Redesigning a helical minibinder for oxidized purine nucleoside triphosphate hydrolase

The binder covered a patch of oxidized purine nucleoside triphosphate hydrolase where strands and loops present aromatic side chains amid charged ones. All structures and binding effects described here were computed, and none was measured experimentally.

Target sequence: MNQKLKKLTLIMIVKQAERQVLLGMKKRGFGEGWWNGFGGKVQEGESIAECAKRETQEECGLVMEEYYQIGHMLFEFVGDPVLLDVTVFRCDKYSGAVTESEEMRPKWFSFDEVPFDKMWPDDKLWYPLLFKNQKFKADYLFEGHHKILRENIVHVDQFD

Starting binder, 64 residues: MTEEERKAEFQADYAISLRLLEALYEDSPEDREDEEKIIEAFKAGDEEEFEKYADRFLERARNQ

Predicted structure:
């Protein structure tokens, strides 16, 4: 099998009582002008959990004090051996002050005002589970790197 | 269909491509050049130019 696995993190910082999620607007590069959670690629010598904490502090200034995996997403593309493997973390407890970085401009959004039309197209499919604090798995298959052929999002009790 | 509507439709259809490209981006001089071309084409709604440079980018990423 000549699959090329790309492991990524995504961090979703939530104030559940206020029904708010912290998103960052990407200031440059692919997806610039769009909103997302925080995250990135795992560096050599760090665990995925360490990567999540580092990326959060670098991108929005917050230090995660307690966080856990809430999602696992797999993205497949017809005719392309690349497999995107995204570990989604949720953080409800943090310290520090939200701070703009060179890469991201953070902003709190009410759950009801999340700007899905300025976000990755899959986000609207799994954010409802995030807001209910439900663990999920998502599997996506795309044609031509842009057309959704299949999508499967399910609640799970635990991750493997 | 107006040009603005065509551009918006292209951008909606190809948004997920940017997620793949971002995930593969390695901040090399070659990646930075392609990134610039791809983003310019995406904003302009230029599908032919977008695919040209996205294909070049993806071919390089597959050979790394």
């Amino acid at each position: 099998m000549n699959q090329k696995l790309k492991k990524l993190t995504l961090i979703m910082i939530v104030k559940q009582a206020e029904r708010q999620v912290l998103l960052g607007m990407k200031k440059r590069g692919f997806g610039e002008g769009w909103w997302n959670g925080f995250g990135g690629k795992v560096q050599e010598g760090e665990s995925i959990a360490e990567c999540a904490k580092r990326e959060t502090q670098e991108e929005c200034g917050l230090v995660m004090e307690e966080y856990y995996q809430i999602g696992h997403m797999l993205f497949e593309f017809v005719g392309d051996p690349v497999l995107l493997d995204v570990t989604v973390f949720r953080c409800d407890k943090y310290s520090g002050a939200v701070t703009e970085s060179e890469e991201m401009r953070p902003k709190w959004f009410s759950f009801d005002e999340v700007p899905f039309d300025k976000m990755w197209p899959d986000d609207k499919l799994w954010y409802p589970l995030l807001f209910k604090n439900q663990k999920f798995k998502a599997d996506y298959l795309f044609e031509g790197h842009h057309k959704i052929l299949r999508e499967n999002i399910v609640h799970v009790d635990q991750f493997d | 269909m107006t040009e603005e509507e065509r551009k918006a439709e292209f951008q909606a259809d190809y948004a997920i491509s940017l997620r793949l490209l971002e995930a593969l981006y390695e901040d090399s001089p070659e990646d930075r050049e392609d990134e610039e071309k791809i983003i310019e084409a995406f904003k302009a709604g230029d599908e032919e130019e977008f695919e040209k440079y996205a294909d070049r980018f993806l071919e390089r990423a597959r050979n790394q």

The binder's first helix lay across the target's Trp120, Phe75 and Phe77, its second met the loop carrying Phe30, and its third reached Asp80 and His145. Each candidate was made from, and compared with, the best design so far, called the parent.

1. S17D/E22Q/L58V ranked far lower than the starting design. Binder Gln22 still touched the target's Phe30 but lacked the glutamate's salt bridge to Lys26. Asp17 remained against target His145, while the shorter Val58 lost that contact. The missing charge pair was a plausible cost, though it was not tested alone.

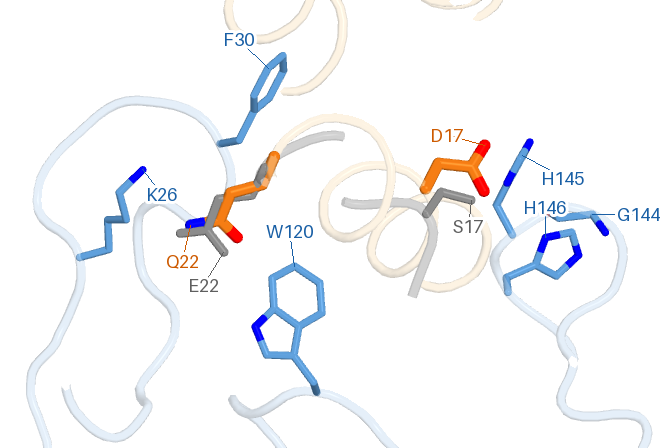
E22Q and S17D near target Lys26, Phe30 and His145, with old side chains gray, new ones orange and target residues blue. These views use one predicted model apiece and draw its polar contacts as dashes; the text follows the consensus of the predictions, so the two can differ.

2. With R19M/E35R, predicted binding was reduced. Binder Arg19 had rested against the target's Phe75 and Trp120 while pairing with Asp122. Methionine kept the aromatic contacts and added Leu84, but could not form the salt bridge. Binder Arg35 stayed beside target Gly29 and Phe30.

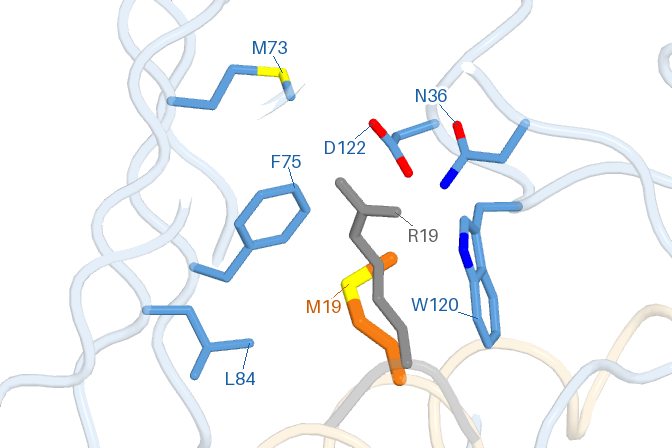
R19M with target Phe75, Leu84, Trp120 and Asp122.

3. D46T/A61N left predicted binding essentially unchanged, and the parent was kept. Binder position 46, in a loop, made no lasting target contact either way. Position 61 hydrogen-bonded to target Lys4 through its backbone, which asparagine could do as well as alanine.

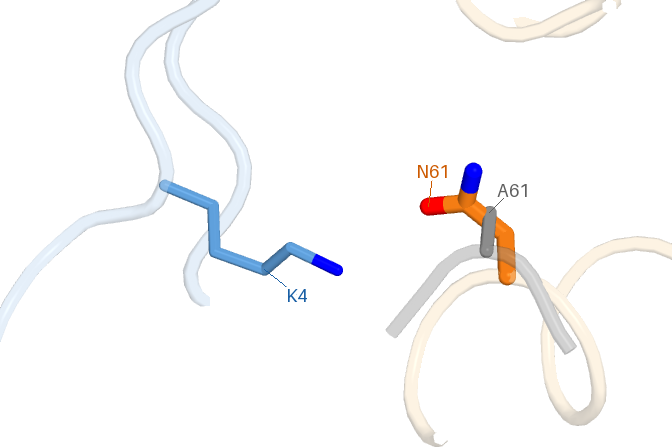
A61N beside target Lys4.

4. Predicted affinity fell with E26R/F57L/L58E. Binder Glu26 had paired with the target's Lys6 and Lys41, and arginine gave up both salt bridges. Glu58 hydrogen-bonded to target His145 but put a negative charge near Asp80, while Leu57 preserved the Phe30 contact. Either charge mismatch could have contributed.

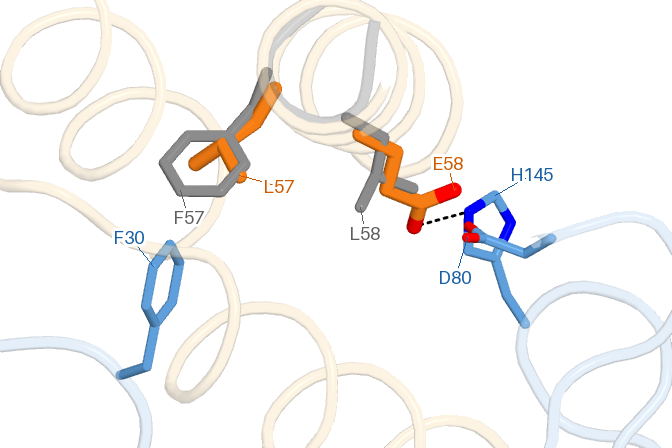
L58E and F57L with target Phe30, Asp80 and His145.

5. L18I/R62H ranked higher and became the parent. Binder Ile18 lay against the target's Phe30 and Trp120, as leucine had. His62 replaced a salt bridge to target Asp80 with a hydrogen bond and close packing, and binder Ile16 gained contact with Phe77. A snugger fit may have helped, but neither change could be credited alone.

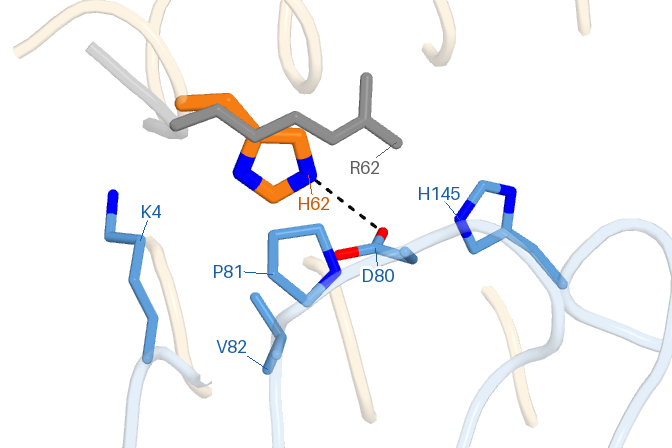
R62H near target Asp80 and Pro81.

6. Y14W/E35K/L58G ranked much lower, and the binder could no longer be placed reliably. In the parent, Tyr14 had hydrogen-bonded to the target's His146, Glu35 to the backbone of Phe30, and Leu58 had leaned on His145. Disturbing all three helices together may have been too much, but there were no trustworthy new contacts to inspect.

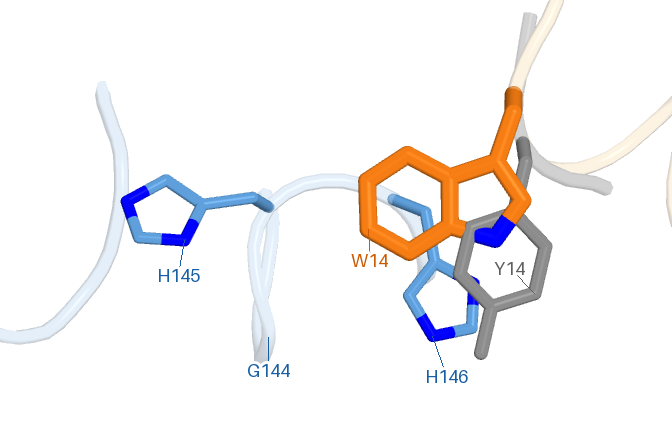
Y14W laid onto the parent's pose, near target His145 and His146.

7. The modelled interaction became much weaker with Y14Q/I16G/R19Q. Binder Gly16 scarcely reached the target's Phe77 and Phe142, which isoleucine had covered, and glycine also tends to loosen a helix. Gln19 retained target Trp120 but lost Phe75 and Asp122, while Gln14 gave up the tyrosine's hold on His146.

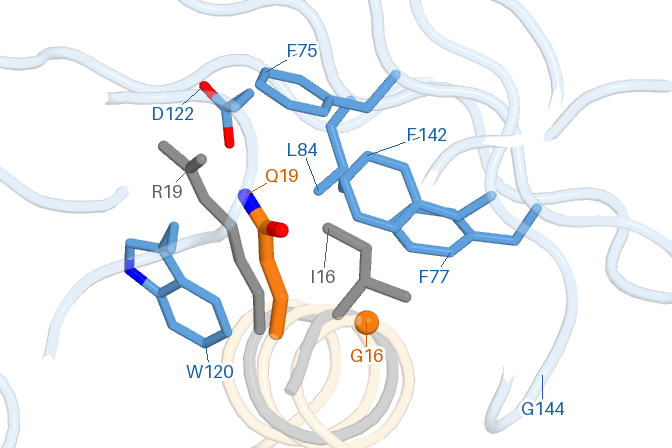
R19Q and I16G with target Phe75, Trp120, Asp122 and Phe142.

8. For R19Y/L20M/E35M, predicted affinity was far lower. Binder Tyr19 met the target's Phe75 and Leu84 but lost Trp120 and the Asp122 salt bridge. Met20 kept target Phe77 and Val82 while losing Leu84 and His145, and Met35 lacked the hydrogen bond to the Phe30 backbone. The added hydrophobicity apparently did not compensate.

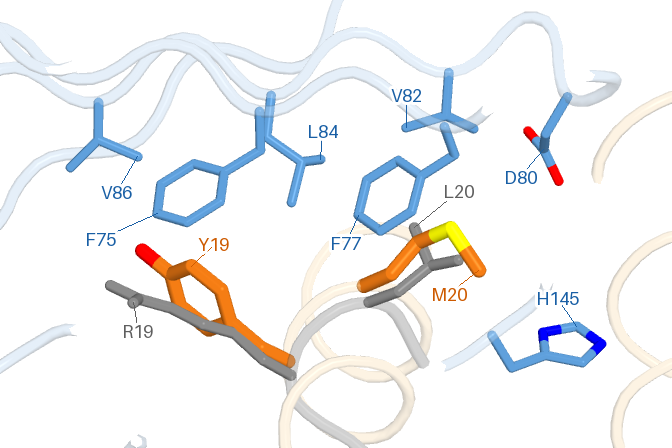
L20M and R19Y with target Phe75, Phe77, Val82 and Leu84.

9. A15F/R19Y/I39R sharply reduced predicted binding. Binder Phe15 extended the alanine's contacts with target Trp34 and Pro121 to Met119 and Trp120. However, Tyr19 again lacked the Asp122 salt bridge, and Arg39 only grazed the target loop from Gly29 to Glu32, where isoleucine had nestled.

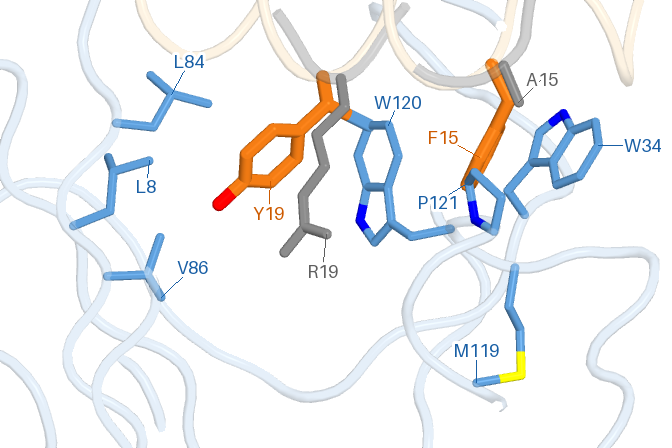
R19Y and A15F with target Trp34, Leu84, Trp120 and Pro121.

10. L20H/I38Y/K43L also ranked far below the parent. Binder His20 hydrogen-bonded to the target's Asp80 but left Val82 and Leu84, a nonpolar patch probably better suited to leucine. Leu43 abandoned the lysine's salt bridge with target Glu32, whereas Tyr38 maintained contact with Phe30.

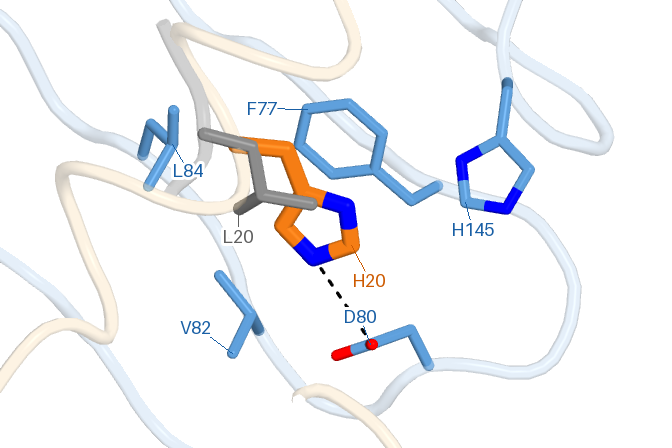
L20H with target Phe77, Asp80, Val82 and Leu84.

11. D13Q/A23Y weakened the modelled interaction. Binder Tyr23 reached additional target residues, Phe75 and Val86, and its backbone hydrogen bond moved from Lys41 to Lys6. Gln13 lost a backbone hydrogen bond to target His146, and binder Ile16 left Phe75 and Phe77. The bulky ring may have displaced the helix.

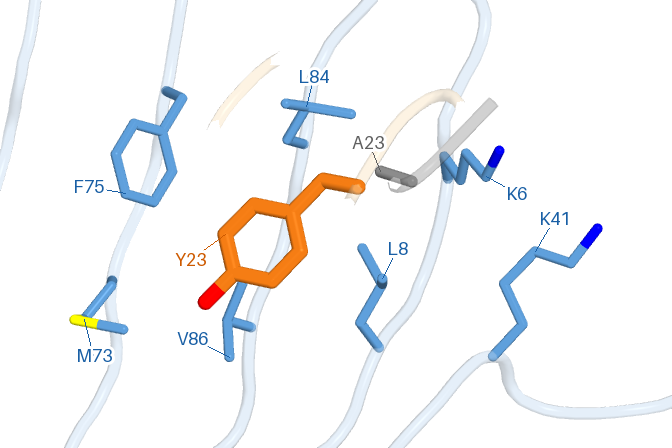
A23Y with target Lys6, Leu8, Lys41, Phe75 and Val86.

12. Predicted affinity fell steeply with E22G/A23V. Binder Val23 reproduced the alanine's contacts, but Gly22 lost the salt bridge to target Lys26 and most of its contact with Phe30. Binder Glu26 also parted from target Lys6. Both new residues favor helices less than their predecessors, a possible further cost.

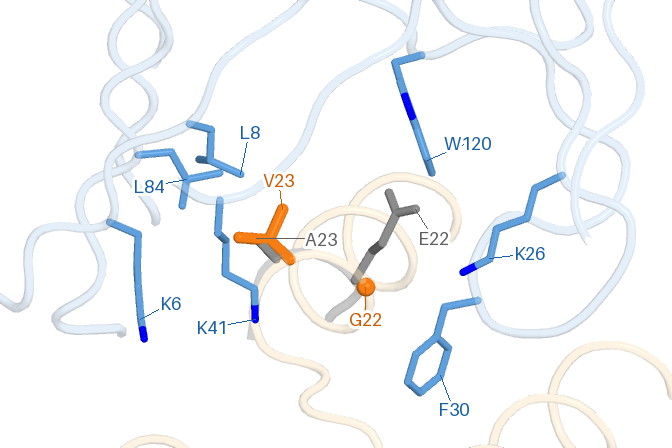
A23V and E22G with target Leu8, Lys26, Phe30 and Leu84.

13. E22A/I39T/F57I gave much lower predicted affinity. Binder Ala22 and Ile57 still touched the target's Phe30, but the Lys26 salt bridge was gone, and Thr39 only brushed the Phe30 loop. Alanine suits a helix, so the recurring losses with changes at position 22 suggested that its charge mattered.

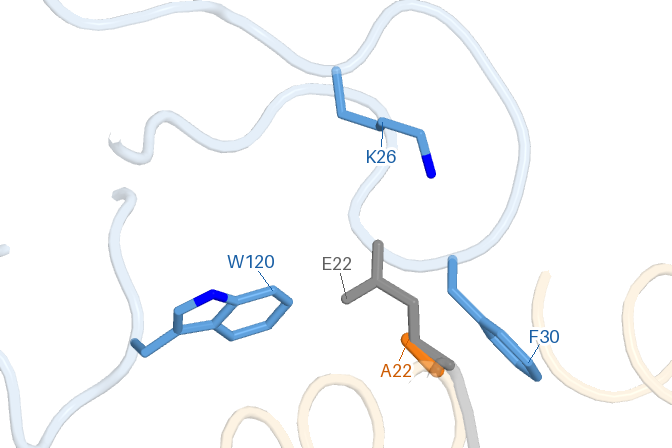
E22A with target Lys26, Phe30 and Trp120.

14. A12Q/I16N/F42W improved predicted binding and was carried forward as the parent. Binder Ala12 had made no persistent target contact, whereas glutamine lay against Trp34 and hydrogen-bonded to the backbones of Asp117 and Met119. Trp42 added target Gly31 to the phenylalanine's Trp34 contact. Asn16 kept only Phe142 among the isoleucine's partners, so gains at the other positions may have outweighed lost packing.

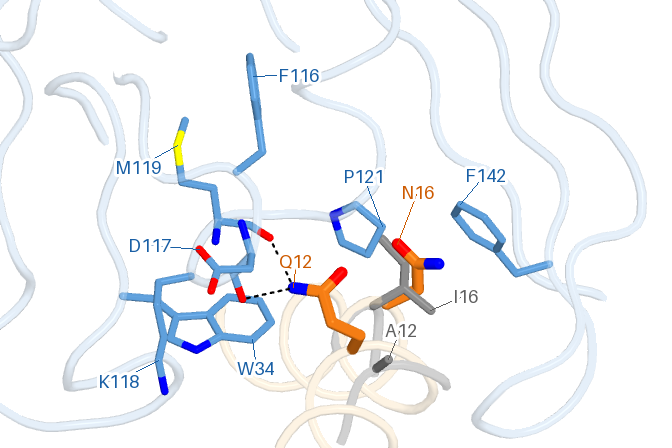
I16N and A12Q with target Trp34, Asp117, Met119 and Phe142.

15. D13Q/L20S/A23V ranked far lower than this new parent. Binder Ser20 kept the target's Phe77 but lost Val82, probably leaving that nonpolar surface poorly covered. Val23 added contacts with target Lys6 and Leu8, and position 13 remained marginal. Elsewhere, binder Gln12 slipped off target Trp34.

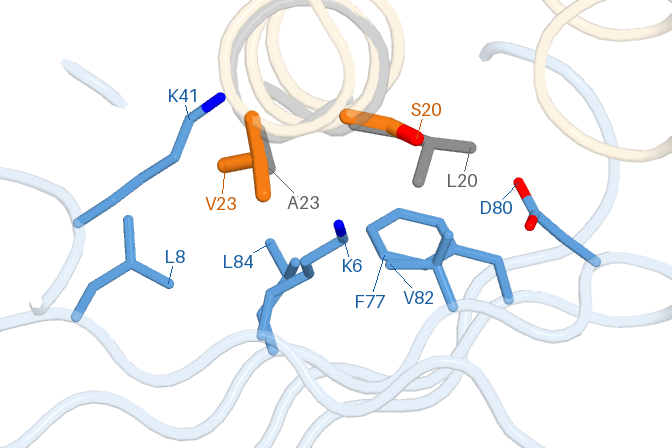
A23V and L20S with target Leu8, Phe77, Val82 and Leu84.

16. With E35W/L58H, the modelled interaction weakened greatly. Binder Trp35 made less contact with the target's Phe30 than glutamate had, although His58 gained a hydrogen bond to Asp80. Binder Ile18, Leu21 and Glu22 lost their contacts with target Trp120, Phe30 and Lys26, respectively, suggesting that the disturbance spread to the first helix.

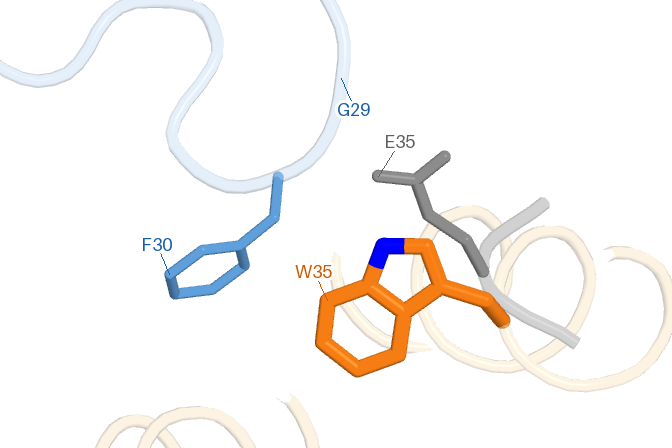
E35W beside target Gly29 and Phe30.

17. Predicted binding was greatly reduced by R19M/E35Y. Binder Met19 spread onto the target's Phe77 and Phe142 but forfeited the Asp122 salt bridge, while Tyr35 touched Gly29 as well as Phe30. As in candidate 2, broader packing seemed a poor trade for the charge pair, although position 35 had changed both times.

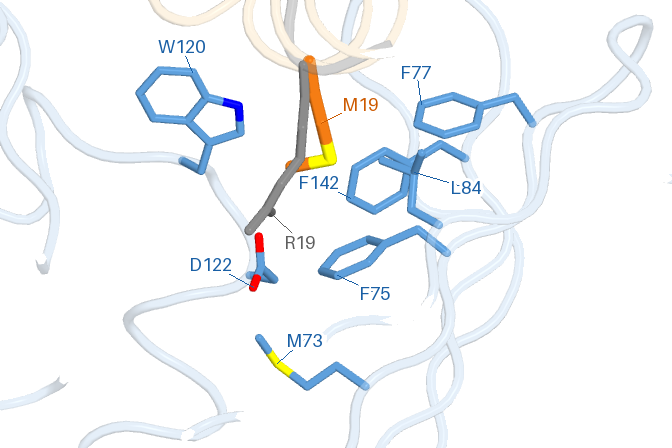
R19M with target Phe75, Phe77, Trp120, Asp122 and Phe142.

18. R19E/L21K ranked far lower, with no dependable binding arrangement predicted. In the parent's pose, binder Glu19 would have faced the like-charged target Asp122, and Lys21 would have brought a charge to the leucine's place against Phe30. These explanations could only be inferred from the old contacts.

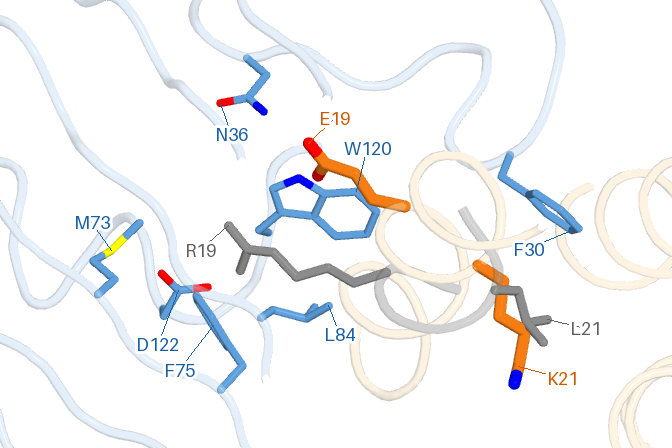
R19E and L21K laid onto the parent's pose, near target Phe30, Trp120 and Asp122.

The best design was candidate 14, which carried A12Q/I16N/L18I/F42W/R62H, ranked higher than the start and had a confidently predicted interface.

Final sequence: MTEEERKAEFQQDYANSIRLLEALYEDSPEDREDEEKIIEAWKAGDEEEFEKYADRFLERAHNQ

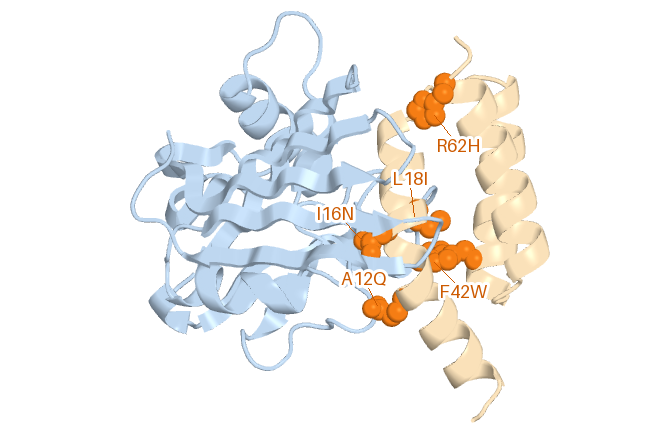
The final complex, with the target pale blue, the binder pale orange and side chains that differ from the start as orange spheres.

For this target, the predictions favored nonpolar packing framed by matched charges, though combined changes left individual contributions uncertain. The clearest preferences were binder Arg19, lying against target Phe75 and Trp120 while pairing with Asp122, and binder Glu22, pairing with target Lys26. Binder Leu20 suited the target's Phe77 and Val82, and a small alanine suited position 23. Binder Ile18, Leu21, Ile38, Ile39 and Phe57 surrounded target Phe30, with Glu35 alongside.

Around the edges, the favored design kept binder Glu26 and Lys43 opposite target Lys6 and Glu32. It also placed hydrogen-bonding Gln12 by the target's Asp117 and Met119 backbones, Trp42 against Trp34, and His62 at Asp80, while accommodating asparagine at position 16. The predictions argued against removing or reversing the charges at binder positions 19 and 22, putting polar residues at 20 or 39, replacing Glu35, introducing glycine into the helices, and adding bulk merely to touch more of the target.